Target, the probable FAD-linked sulfhydryl oxidase OPG072: MNPKHWGRAVWTIIFIVLSQAGLDGNIEACKRKLYTIVSTLPCPACRRHATIAIEDNNVMSSDDLNYIYYFFIRLFNNLASDPKYAIDVTKVNPL

Starting minibinder, 86 residues: SILPRDELNFAKSYGKDDPKNRAKILKRIKGFKEVVKHAKSKEDKRRVRVLVKIFAEGSKKMIKNSNIPYKKEFLREYDKLLKMVN

The site is mostly helical and largely nonpolar. The binder's first helix lies against target Phe15, Ile16 and Ile87, its second against His5, Trp6 and Ala9, and its third against Ile13, Ile37 and Thr40. All structures and binding outcomes here are computed predictions, not measurements. Each variant is compared with the baseline, the best design so far.

Q: Is G58S predicted to improve on the starting design?

A: Yes, and it becomes the baseline. In helix 3, binder Gly58 only grazes target Gln20, while serine also brushes Ile16, Val17 and Lys33. Elsewhere, binder Lys12 gains a hydrogen bond to target Tyr69. Replacing flexible glycine may steady the helix.

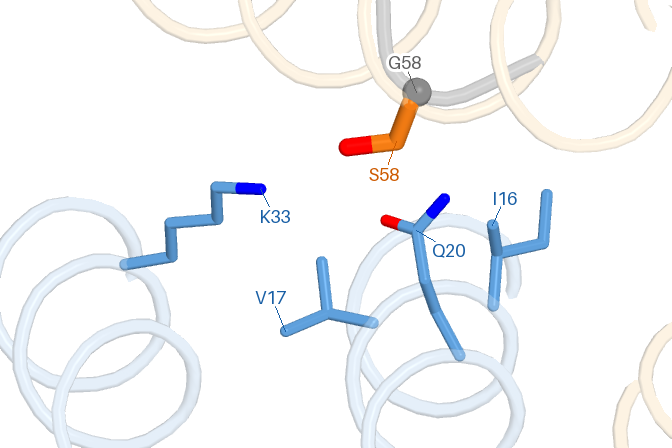
G58S near target Ile16, Val17, Gln20 and Lys33, with the old residue gray, the new orange and the target's blue. Dashes in these pictures mark polar contacts in a single prediction; some don't hold up in repeat predictions, and the text doesn't count them.

Q: How does I2K affect the computed favorability of binding?

A: It is essentially unaffected, so the baseline stays. Binder Ile2 rests on target Arg8, whereas lysine finds no lasting partner. Binder Leu3 takes up contact with Arg8, which may compensate.

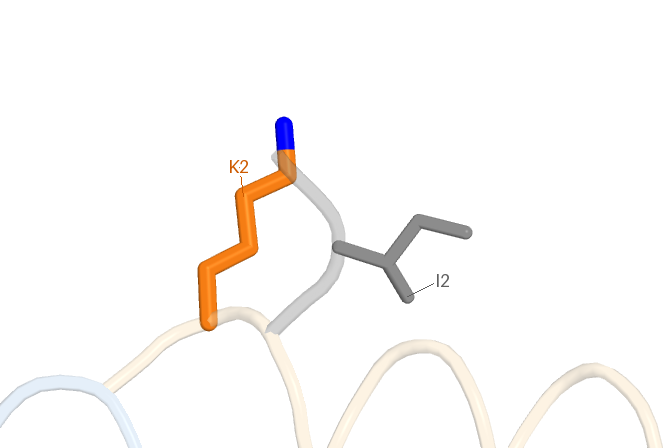
I2K, with the old binder overlaid on the new pose and no target residue near enough to draw.

Q: With I2K and S58E together, would the modeled complex be more or less stable?

A: About equally stable, and neither is kept. Binder position 2 again lets go of target Arg8. Glu58 forms a salt bridge with target Lys33, but binder Lys61 loses its own with target Asp24 and sits near the like-charged Lys33. These changes may cancel.

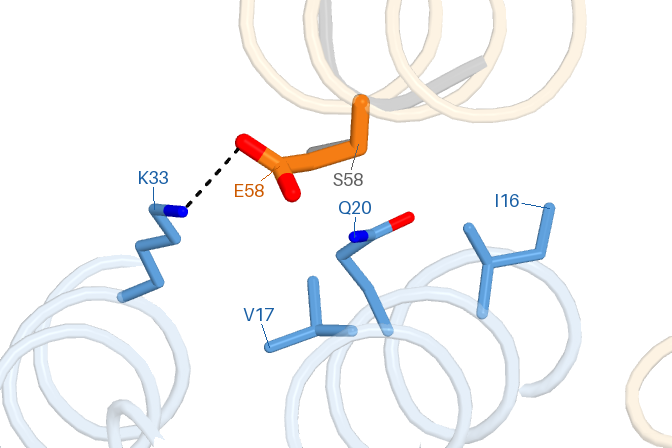
S58E beside target Ile16, Val17, Gln20 and Lys33.

Q: Is R47M with S58F predicted to be better, worse or a tie?

A: A tie, so the baseline holds. Binder Met47 gives up arginine's hydrogen bond to the target Ser39 backbone, but escapes the like charge of target Arg47 and adds contact with Trp6 and Leu41. Binder Phe58 leans on target Ile16 and Gln20. The added nonpolar contact brings no net gain.

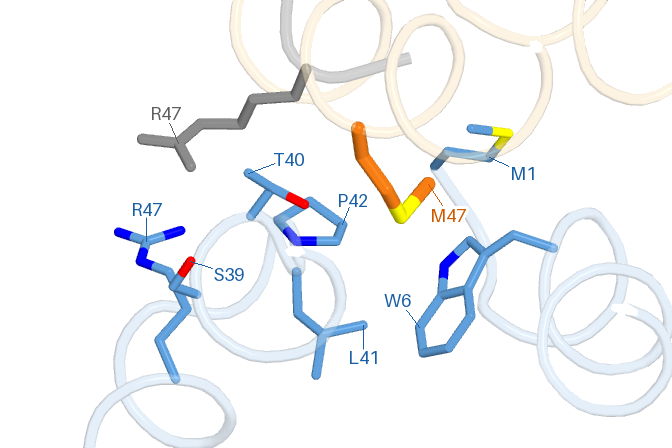
R47M among target Trp6, Ser39, Thr40, Leu41, Pro42 and Arg47.

Q: What does V50L do to predicted affinity?

A: It lowers it, and valine stays. In helix 3, binder Val50 sits on target Thr40, and leucine reaches Thr36 too. Contacts also shift along helix 1, where binder Leu8 and Lys12 both lose target Tyr69. The longer side chain may disturb how the binder seats.

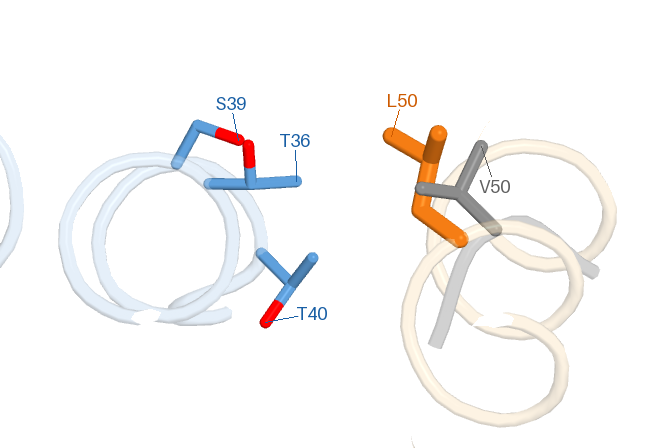
V50L beside target Thr36, Ser39 and Thr40.

Q: Is V35A with R47E a predicted improvement on the baseline?

A: No, it is a large step backward, and both are dropped. In helix 2, Ala35 loses valine's contact with target Trp6 and only skims Met1 and His5. Binder Glu47 gains a salt bridge with target Arg47 but loses the hydrogen bond to Ser39. Uncovering Trp6 is a plausible cost, though neither mutation is tested alone.

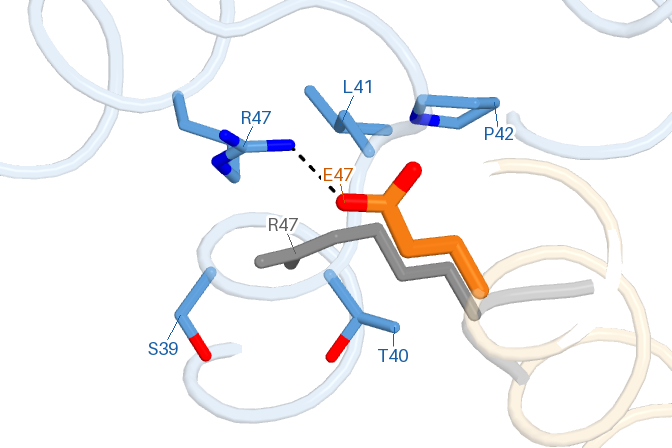
R47E near target Ser39, Thr40, Pro42 and Arg47.

Q: How does S58E alone affect the computed favorability of binding?

A: It stays about level, and serine remains. Glutamate turns light touches into firmer contact with target Val17 and a salt bridge with Lys33. Binder Lys61 again loses target Asp24, so one ion pair seems simply to replace another.

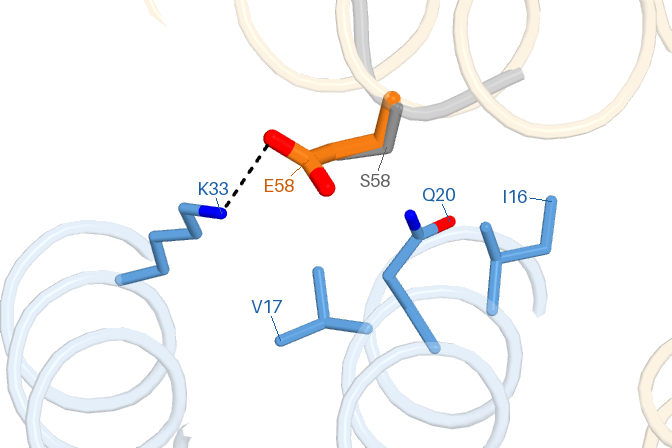
S58E with target Ile16, Val17, Gln20 and Lys33.

Q: Would L51M make the modeled complex more or less stable?

A: About equally stable, so leucine stays. Binder Leu51 lies against target Ile37 and Thr40, while methionine meets Ile13 and Pro42 instead. This patch apparently accepts either nonpolar shape.

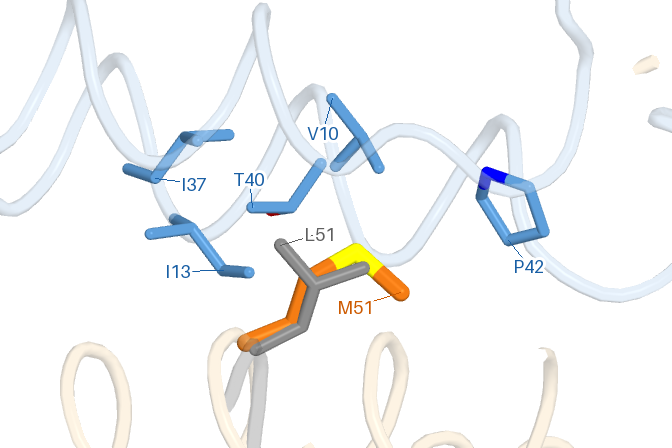
L51M among target Ile13, Ile37, Thr40 and Pro42.

Q: Better, worse or a tie: what is predicted for K61R?

A: A tie, and lysine remains. Binder Lys61 pairs with target Asp24, whereas arginine loses that bridge and lies near the positive target Lys33. The change looks unfavorable, so the tie suggests these charges contribute little.

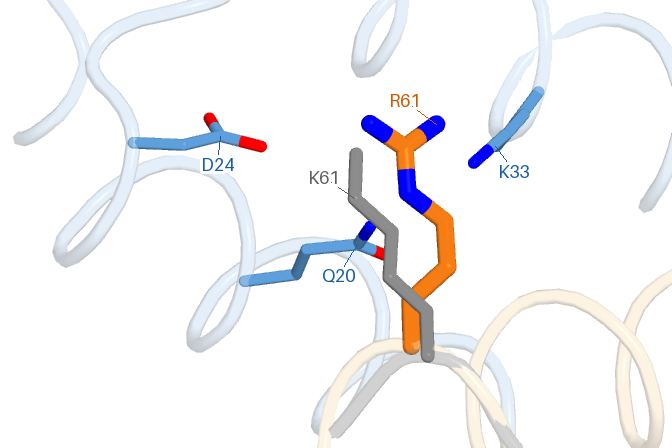
K61R near target Gln20, Asp24 and Lys33.

Q: What does E7T do to expected affinity?

A: It leaves it about unchanged, and is not kept. In helix 1, binder Glu7 touches target Arg8 and hydrogen-bonds to Thr12. The shorter threonine loses both that touch and the bond, but nestles against Trp11 and Thr12, perhaps an even trade.

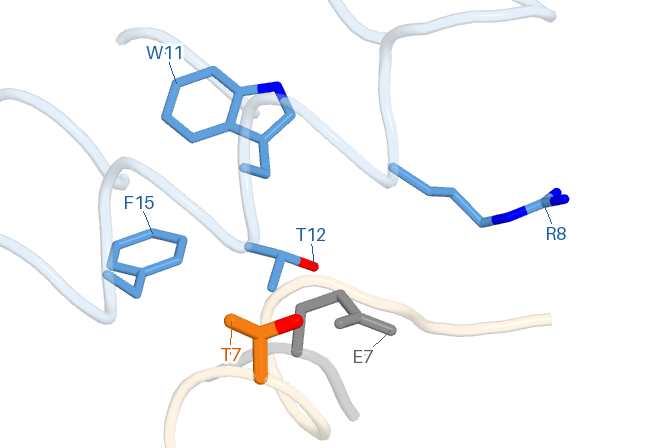
E7T beside target Arg8, Trp11, Thr12 and Phe15.

Q: Is R5Y expected to bind better than the baseline?

A: Yes, and it joins G58S in the new baseline. Binder Arg5 scarcely reaches target Ile87. Tyrosine settles against that loop residue and hydrogen-bonds to the backbone of Asp88. A ring tipped with a hydroxyl likely suits this mix of nonpolar surface and available backbone. Nearby, binder Pro4 and Glu7 gain contact with target Trp11.

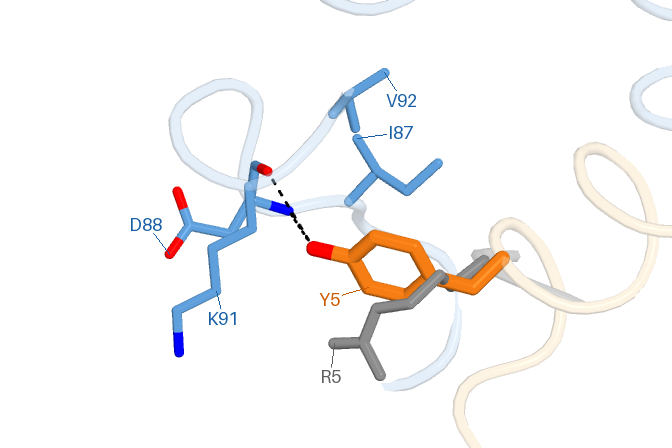
R5Y near target Ile87, Asp88, Lys91 and Val92.

Q: How does the computed favorability of binding respond to E7Y?

A: It hardly moves, and glutamate stays. Binder Glu7 now has a salt bridge with target Arg8 as well as its hydrogen bond to Thr12. Tyrosine surrenders both but adds contact with target Phe15 and Phe76, so aromatic packing may offset the polar losses.

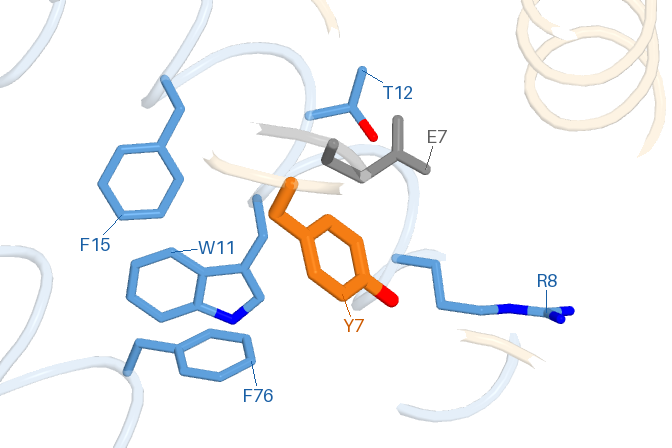
E7Y among target Arg8, Trp11, Thr12, Phe15 and Phe76.

Q: With R47Q and I54Q, would the modeled complex be more or less stable?

A: Far less stable, and both are discarded. In the baseline, binder Ile54 fits against target Ile13, Thr36 and Ile37, while binder Arg47 meets Ser39, Thr40 and Pro42. The variant cannot be placed reliably, so its contacts are unknown. Polar glutamine may be costly in Ile54's largely nonpolar niche, but the two effects cannot be separated.

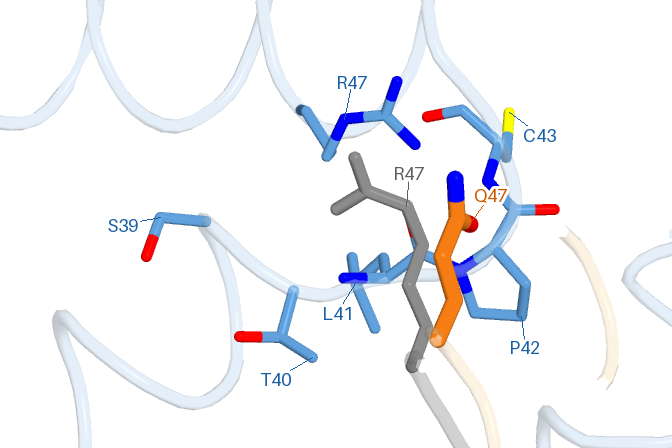
R47Q overlaid on the earlier design's pose, near target Ser39, Thr40, Pro42 and Arg47.

Q: Does the prediction for H38D come out better, worse or tied?

A: Worse, so histidine stays. In helix 2, binder His38 rests against target His5. Aspartate substitutes a hydrogen bond, and neighboring binder Val35 loses target Trp6. The ring's packing is probably worth more here than the new polar link.

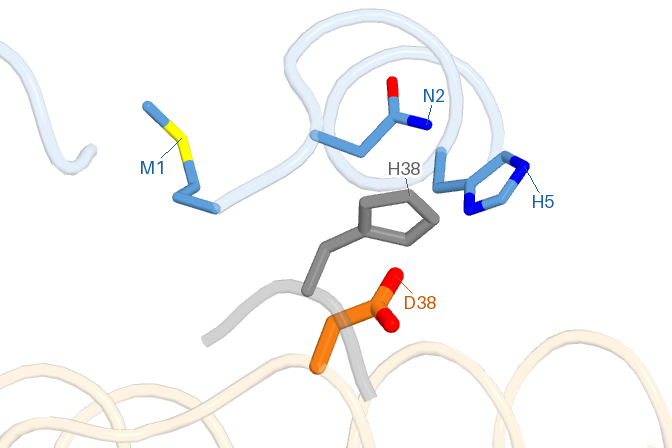
H38D beside target Met1, Asn2 and His5.

Q: What does N65E do to predicted affinity?

A: It leaves it much the same, and the baseline holds. Binder Asn65 in helix 3 has no stable partner on the target, while glutamate hydrogen-bonds to target Gln20. That bond may only repay the cost of displacing water.

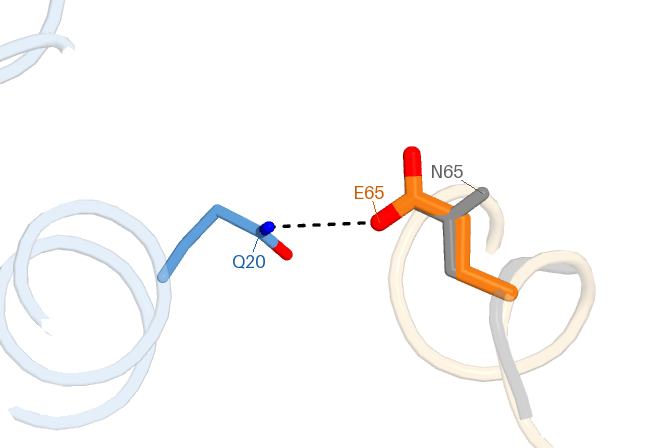
N65E near target Gln20.

Q: Is K27R with D44N predicted to improve on the baseline?

A: No, it is on par, and neither is kept. Binder Lys27 sits near the like-charged target Arg8, while arginine makes no persistent contact. Binder residue 44 only grazes target Met1 and Pro42 in either form. Neither swap builds a new contact, which may explain the tie.

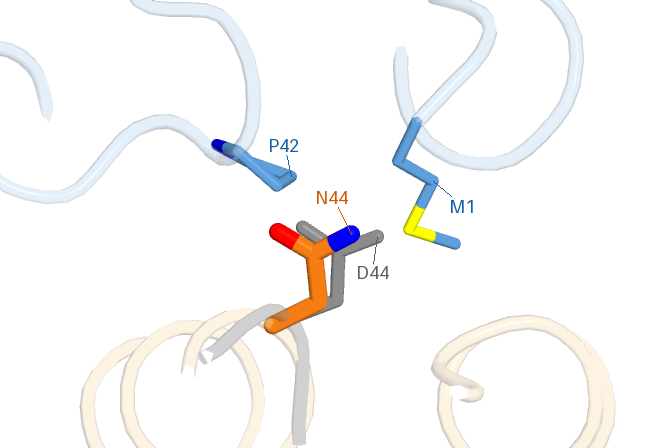
D44N beside target Met1 and Pro42.

Q: How do Y14L and V35F together affect the computed favorability of binding?

A: It goes up, and both are kept. Binder Leu14, in a loop, preserves tyrosine's contact with target Ile16. Where binder Val35 meets only target Trp6, phenylalanine spreads across Met1, His5, Trp6 and Ala9. That broader coverage is a plausible reason, but the gain belongs to the pair, since neither is tested alone.

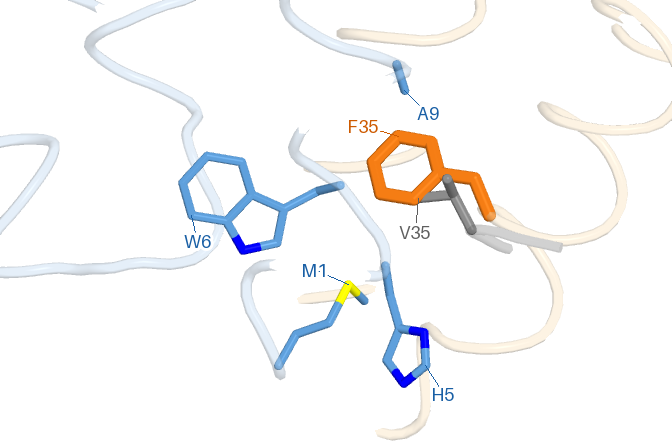
V35F among target Met1, His5, Trp6 and Ala9.

The best design carries R5Y, Y14L, V35F and G58S. It is predicted to bind far better than the start, with a confidently modeled interface.

Final sequence: SILPYDELNFAKSLGKDDPKNRAKILKRIKGFKEFVKHAKSKEDKRRVRVLVKIFAESSKKMIKNSNIPYKKEFLREYDKLLKMVN

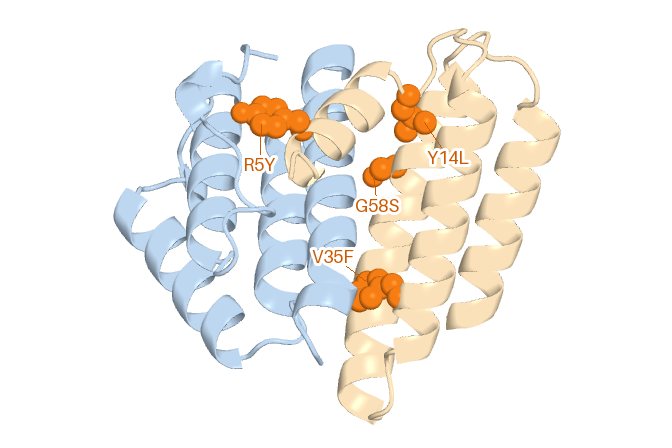
The final complex, with the target pale blue, the binder pale orange and side chains that differ from the start as orange spheres.

The predictions favor broad nonpolar coverage of this target by all three helices. At the center, binder Phe32, Leu51, Ile54 and Phe55 cover the surface formed by target Ile13, Ile16, Ile37 and Thr40. Position 51 also accepts methionine, while position 50 prefers compact valine to leucine.

In helix 1, binder Pro4, Leu8 and Ala11 supply nonpolar contact, and tyrosine is favored at position 5, against target Ile87 and the Asp88 backbone. Near target His5 and Trp6, the predictions favor rings: binder His38, and Phe35 as tested alongside Leu14. At binder position 58, serine beats glycine, and larger side chains add nothing evident.

The changes to avoid are V50L, H38D, and the pairs V35A with R47E and R47Q with I54Q. Binder positions 2, 7, 61 and 65 tolerate the swaps tried, and a new salt bridge or hydrogen bond does not by itself ensure stronger predicted binding.